Researcher: The target is a helix-turn-helix domain containing protein from an uncultured Caudovirales phage: MSSRTIRTSGFCPSDMKSNDILKQLWAIKSRAAEPVPKGYKSREDWAKEWGIHLSTARMWLMEMERAGKMKSVRLRFFDGRRIQMKYFYG

The starting nanobody, numbered sequentially, is: QVQLQESGGGLVQAGGSLRLSCAASGNISDIYAFGWYRQAPGKEREFVAGILSSVTGEADSVKGRFTISRDNAKNTVYLQMNSLKPEDTAVYYCAAFGKDLNYIYWGQGTQVTVSS

Co-folded model of the target and the binder:
Amino acid sequence: MSSRTIRTSGFCPSDMKSNDILKQLWAIKSRAAEPVPKGYKSREDWAKEWGIHLSTARMWLMEMERAGKMKSVRLRFFDGRRIQMKYFYG
Amino acid sequence: QVQLQESGGGLVQAGGSLRLSCAASGNISDIYAFGWYRQAPGKEREFVAGILSSVTGEADSVKGRFTISRDNAKNTVYLQMNSLKPEDTAVYYCAAFGKDLNYIYWGQGTQVTVSS
Repeated sequence: MSSRTIRTSGFCPSDMKSNDILKQLWAIKSRAAEPVPKGYKSREDWAKEWGIHLSTARMWLMEMERAGKMKSVRLRFFDGRRIQMKYFYG
Repeated sequence: QVQLQESGGGLVQAGGSLRLSCAASGNISDIYAFGWYRQAPGKEREFVAGILSSVTGEADSVKGRFTISRDNAKNTVYLQMNSLKPEDTAVYYCAAFGKDLNYIYWGQGTQVTVSS
């Protein structure tokens, strides 16, 4: 645990150290995320591309994977707030 | 190249039923899925129902009232429309989804008009 308690209010050198800690945390989150392989999209993106409802897209993607026409990967994905496991299809 | 021809549209009273047909011709071996879409005056085209193999899906607004099916021997997809409402009035388009679902072929559309 390398964190230090910020003990002063307002702008000061300890605020700069707190800002550096935030940058380090963001870098760690970004490095923990896995890149999406070329040609792979989320269910939401496939639904949008096909112009169908998300529930229909989920079922179509599962059927395409069962038939060997698509592959899925489960990745650590950063959604702008947190990293979570998410499926991508291609 | 795939060609789609819709039929079965028309005028019907609210509460009535219609069955739309969409016959596919051309390089039909590349078709993996079919869908029905509709476009009402002044609105964007919206998804109605789709079928891939035996897996079907319907828009929430038509669930329980519309059923999509296909006859692989005739390369024809159907939309059974029951309990029709005036809000269902639109031009209905058949869509066929090609290889790996990467592209969509469209029919020319058939008008469905539901009177109150």

Modeller: All structures and binding effects here are computed from modelled interfaces, not measured.

Researcher: What does Y32→T + G50→L + L52→V do to the binder?

Modeller: Predicted binding is reduced. In the parent, CDR1's Y32 rests on target M64 and K69. In CDR2, G50 grazes target W60, while L52 covers target W60, E63 and M64. The mutant cannot be placed reliably, but shrinking two contacting side chains may cost packing.

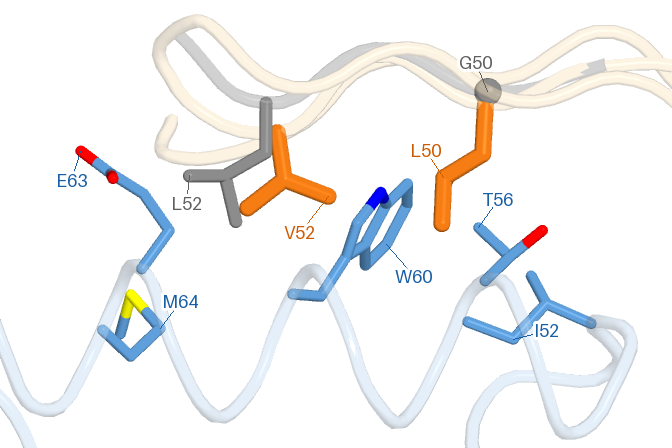
L52→V and G50→L are overlaid on the parent's pose near target W60, E63 and M64, with old side chains gray, new ones orange and target residues blue. Dashes in these pictures mark polar contacts in a single prediction; only those that persist from model to model count as bonds in the text.

Researcher: And Y32→W + F97→V?

Modeller: The calculation disfavors it. CDR3's F97 lies against target W50 and W60, which valine may be too short to reach, while tryptophan may crowd target M64 and K69. Without a dependable pose, neither explanation is certain.

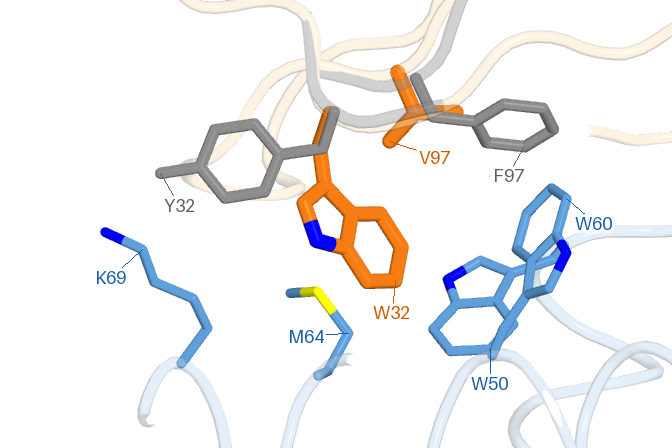
Y32→W and F97→V are shown on the parent's pose with target W50, W60, M64 and K69.

Researcher: What about F97→H + D100→S, both in CDR3?

Modeller: This is predicted to weaken binding, so the starting design remains the parent. The new geometry is uncertain. Polar histidine may suit the target's tryptophans less well than phenylalanine, while D100 only skims target M64, K69 and M70.

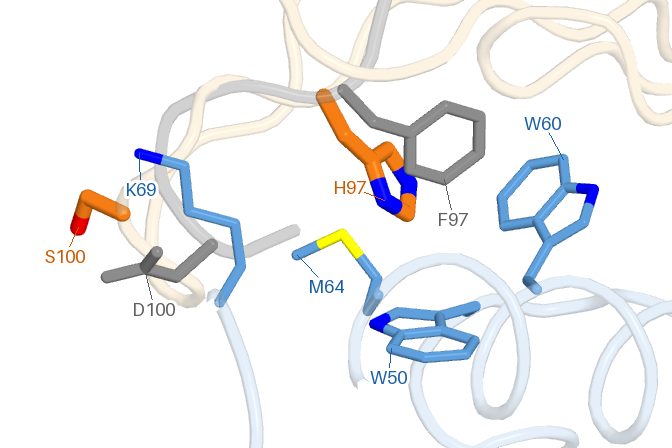
F97→H and D100→S are overlaid on the parent's pose beside target W50, W60, M64 and K69.

Researcher: How does T56→V + F97→L fare?

Modeller: It is predicted to stabilize the complex and becomes the parent. L97 keeps target W50 but gives up W60, and CDR2 position 56 stays at the fringe of target M59. Binder V55 gains packing and a backbone hydrogen bond with target W60. Binder L101 trades target M64 for W46, and framework F47 loses target T56. Flexible leucine may let the loops settle differently, though either substitution could contribute.

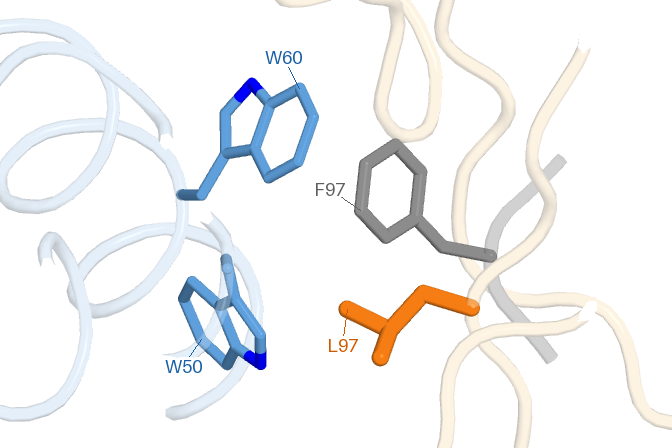
F97→L is shown with target W50 and W60.

Researcher: What happens with I51→M + L101→F?

Modeller: The pair is predicted to be damaging. CDR2's I51 hardly reaches target W60, but CDR3's L101 nestles against target W46, W50 and M70, with a backbone hydrogen bond to W50. A rigid ring may fit poorly there, although the mutant's placement is unreliable.

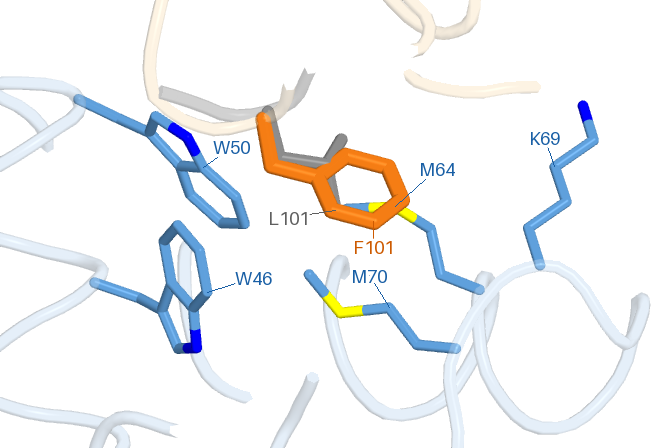
L101→F appears among target W46, W50, M64, K69 and M70.

Researcher: And L101→D + I104→V?

Modeller: Predicted binding is greatly reduced, and no trustworthy pose emerges. Aspartate would bring a charge into L101's nonpolar surroundings, where shedding water is probably costly. Valine also shortens CDR3's I104, which leans on target W50.

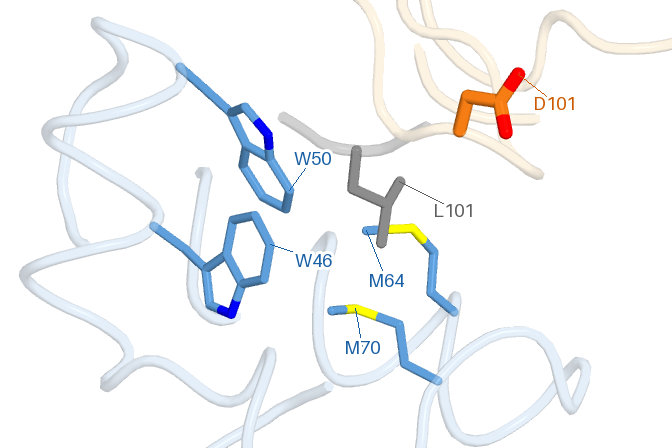
L101→D is laid onto the parent's pose near target W46, W50, M64 and M70.

Researcher: What does G50→R + L52→Q do in CDR2?

Modeller: It is strongly disfavored by the calculation. The mutant's contacts are unresolved, but arginine may lack room where glycine approaches target W60. Glutamine would also put a polar amide where leucine covers target W60, E63 and M64.

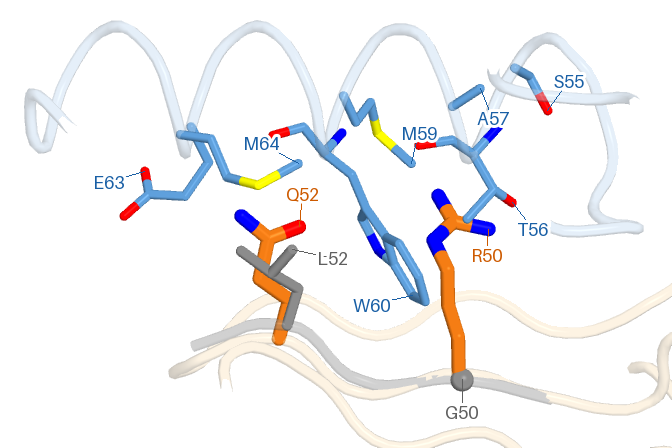
L52→Q and G50→R are overlaid on the parent's pose near target T56, M59, W60, E63 and M64.

Researcher: How about K99→Q + N102→F in CDR3?

Modeller: Predicted binding is improved, and both are carried forward. K99 has no consistent partner, whereas Q99 hydrogen-bonds to target K69, including through backbone. F102 gives up asparagine's hydrogen bond to target K41 but spreads across target K41, W46 and E49. Removing a positive charge near a lysine and adding aromatic surface could both help. Nearby contacts reshuffle: binder Y32 and L101 regain target M64, for instance, while binder S53 loses target E63.

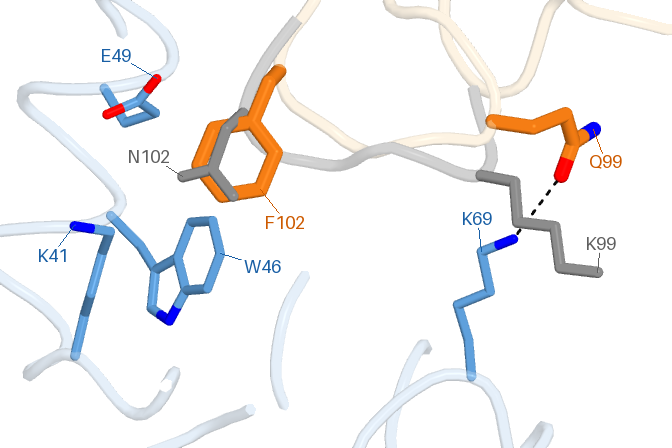
N102→F and K99→Q are shown with target K41, W46, E49 and K69.

Researcher: What comes of Y32→L + L101→T + I104→L?

Modeller: This mutant is predicted to strengthen binding and is the new parent. L32 keeps tyrosine's contacts with target M64 and K69. L104 settles against target W50, which I104 by now only brushes. T101 gives up leucine's packing on target M64, K69 and M70 and merely grazes W46.

The backbone hydrogen bond to target W50 passes from binder position 101 to F102, which now also meets target K69 and M70. Binder L97 gains target M64, and binder S53 regains target E63, though Q99 loses its backbone hydrogen bond. CDR3 seems to rearrange so that F102 takes over L101's role.

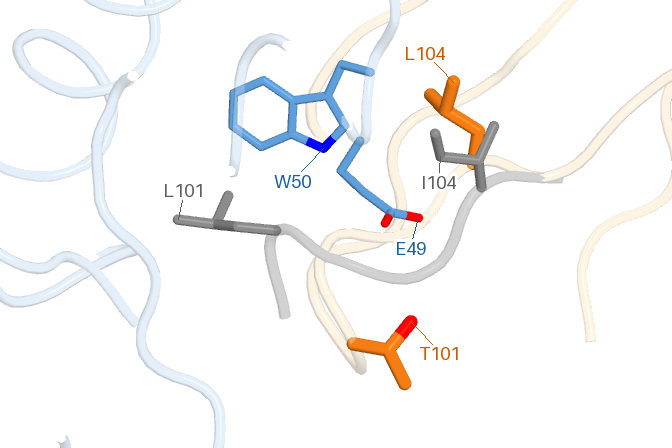
L101→T and I104→L appear near target E49 and W50, with the old binder laid onto the new pose.

Researcher: What is the effect of L52→F + Y103→F?

Modeller: It is predicted to destabilize the complex severely. Phenylalanine may be too bulky for L52's place on target W60, E63 and M64. CDR3's Y103 lies along target K41, W46 and E49, where its hydroxyl may suit the charged neighbours. The pose is too uncertain to tell which matters.

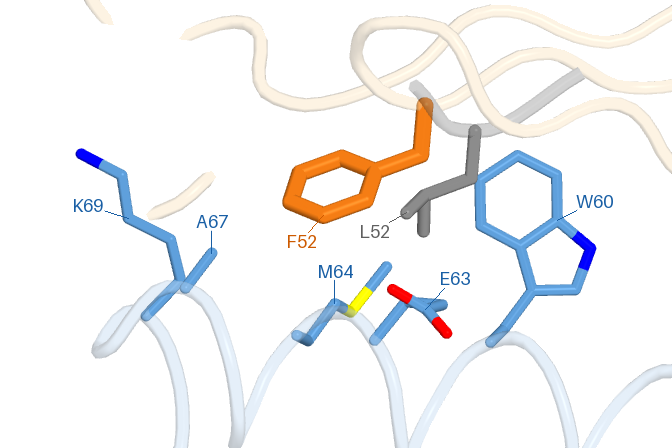
L52→F is shown beside target W60, E63, M64, A67 and K69.

Researcher: And L32→W + G50→S + L104→A?

Modeller: The calculation heavily disfavors it and finds no clear placement. Alanine probably removes L104's contact with target W50. Tryptophan adds bulk by target M64 and K69, and serine adds a side chain close to target W60.

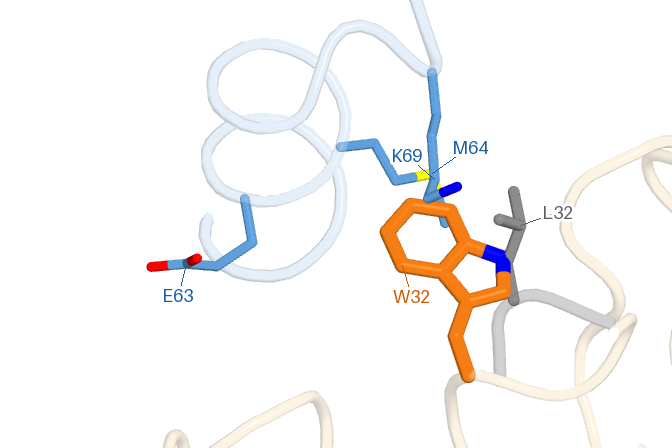
L32→W appears with target E63, M64 and K69.

Researcher: What about L52→Y + Y103→W?

Modeller: This is predicted to be highly damaging. Y52 retains leucine's partners, target W60, E63 and M64, but W103 loses tyrosine's hold on target K41, W46 and E49. Binder S53, L97 and F102 also lose target E63, M64 and K69, respectively. The larger rings may disturb the fit well beyond their own positions.

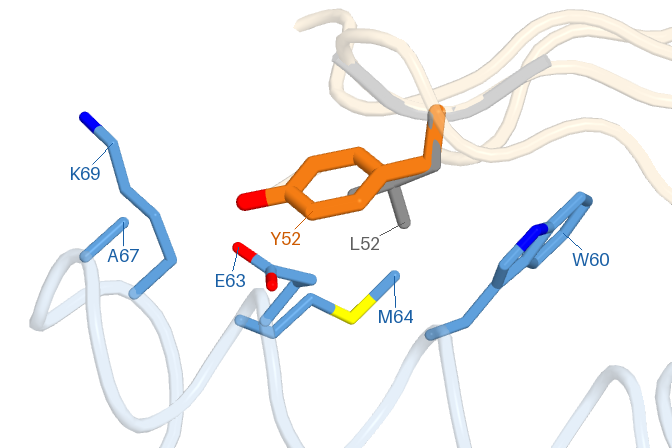
L52→Y is drawn with target W60, E63, M64, A67 and K69.

Researcher: And L52→A + Y103→K at the same positions?

Modeller: Predicted binding is sharply reduced. A52 keeps target W60 but no longer reaches E63 or M64. K103 only skims target E49, despite their opposite charges, and binder F102 loses target K69. A new hydrogen bond from binder S53 to target E63 apparently cannot make up for the lost packing.

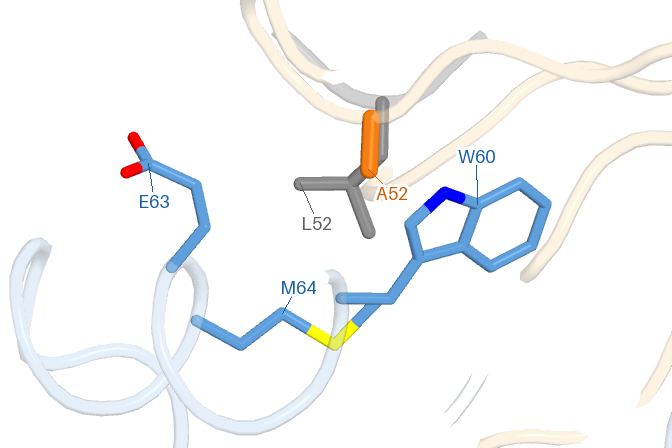
L52→A is shown against target W60, E63 and M64.

Researcher: How does L52→V + F102→A compare with the parent?

Modeller: It is predicted to weaken binding greatly. The mutant has no reliable pose, but alanine removes the ring that meets target W46, K69, M70 and G90. Valine probably also covers less of the target's W60 to M64 stretch than leucine does.

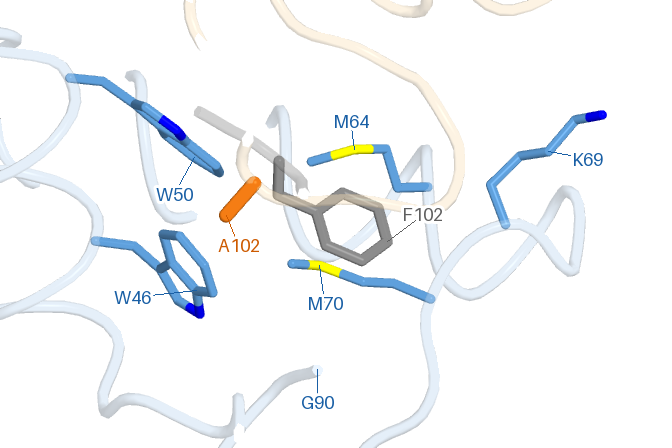
F102→A is overlaid on the parent's pose among target W46, W50, M64, K69, M70 and G90.

Researcher: What does G50→M + L104→F give?

Modeller: The complex is predicted to be strongly destabilized. Methionine may crowd target W60 where glycine leaves space, and phenylalanine may not reproduce leucine's fit against target W50. Both ideas rest on the parent's contacts, since the mutant's are uncertain.

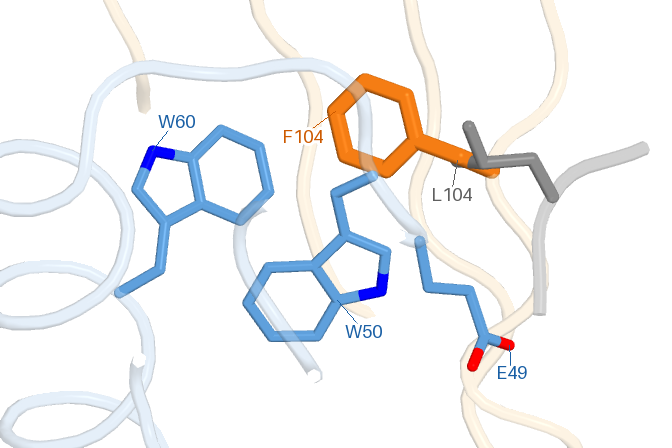
L104→F appears beside target E49, W50 and W60.

Researcher: And V55→I + G57→S in CDR2?

Modeller: The pair is predicted to be advantageous and is kept. I55 holds valine's contacts with target M59 and E63 but loses W60, which binder L97 regains. G57 grazes target T56, and S57 extends that light contact to target M59 and W60. These small shifts do not clearly explain the gain.

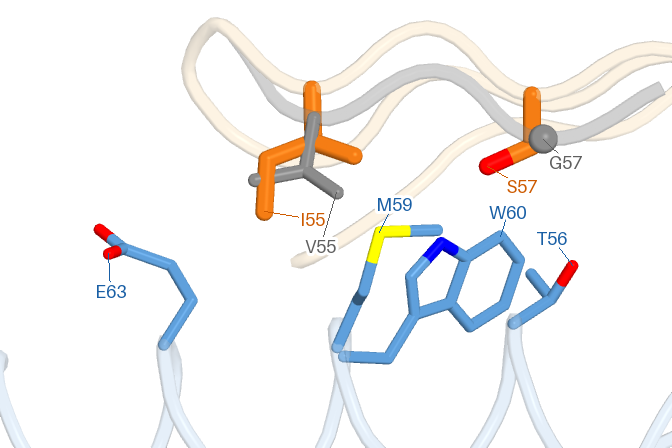
V55→I and G57→S are shown with target T56, M59, W60 and E63.

Researcher: Which design is best overall?

Modeller: The one carrying Y32→L + V55→I + T56→V + G57→S + F97→L + K99→Q + L101→T + N102→F + I104→L. Its predicted binding is greatly improved over the start, and its interface is modelled with confidence.

Its sequence is: QVQLQESGGGLVQAGGSLRLSCAASGNISDILAFGWYRQAPGKEREFVAGILSSIVSEADSVKGRFTISRDNAKNTVYLQMNSLKPEDTAVYYCAALGQDTFYLYWGQGTQVTVSS

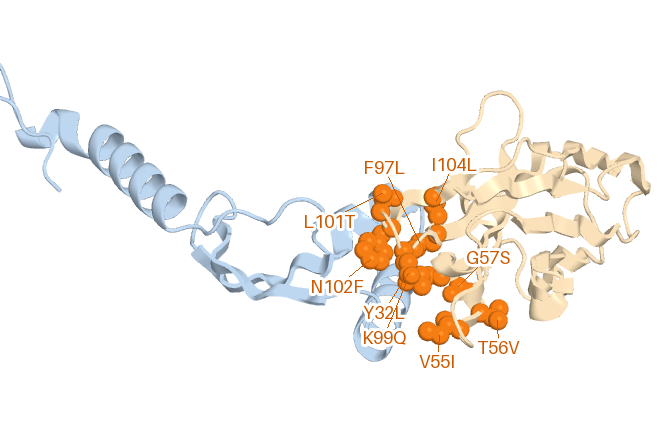
The whole final complex shows the target in pale blue and the binder in pale orange, with side chains that differ from the start as orange spheres.

Researcher: What does this target want from a binder?

Modeller: The predictions favor well-fitted nonpolar cover for target W46, W50, W60 and M64. Leucine suits binder positions 32, 52, 97 and 104, with A33 against target W60 and I55 against target M59 and E63. Aromatic rings suit CDR3 positions 102 and 103: phenylalanine against target W46, K69, M70 and G90, and tyrosine along target K41, W46 and E49. Framework Y37 hydrogen-bonds to the backbone of target W50, which also shares a backbone hydrogen bond with binder F102.

The predictions disfavor mutants that replace binder G50, L52 or Y103, put tryptophan at 32 or aspartate at 101, or trim 102 or 104 to alanine. Every mutant combines substitutions, so these single-position preferences are inferences. Together they favor keeping the nonpolar packing intact and matching each side chain to its space, since extra bulk can fare as badly as too little.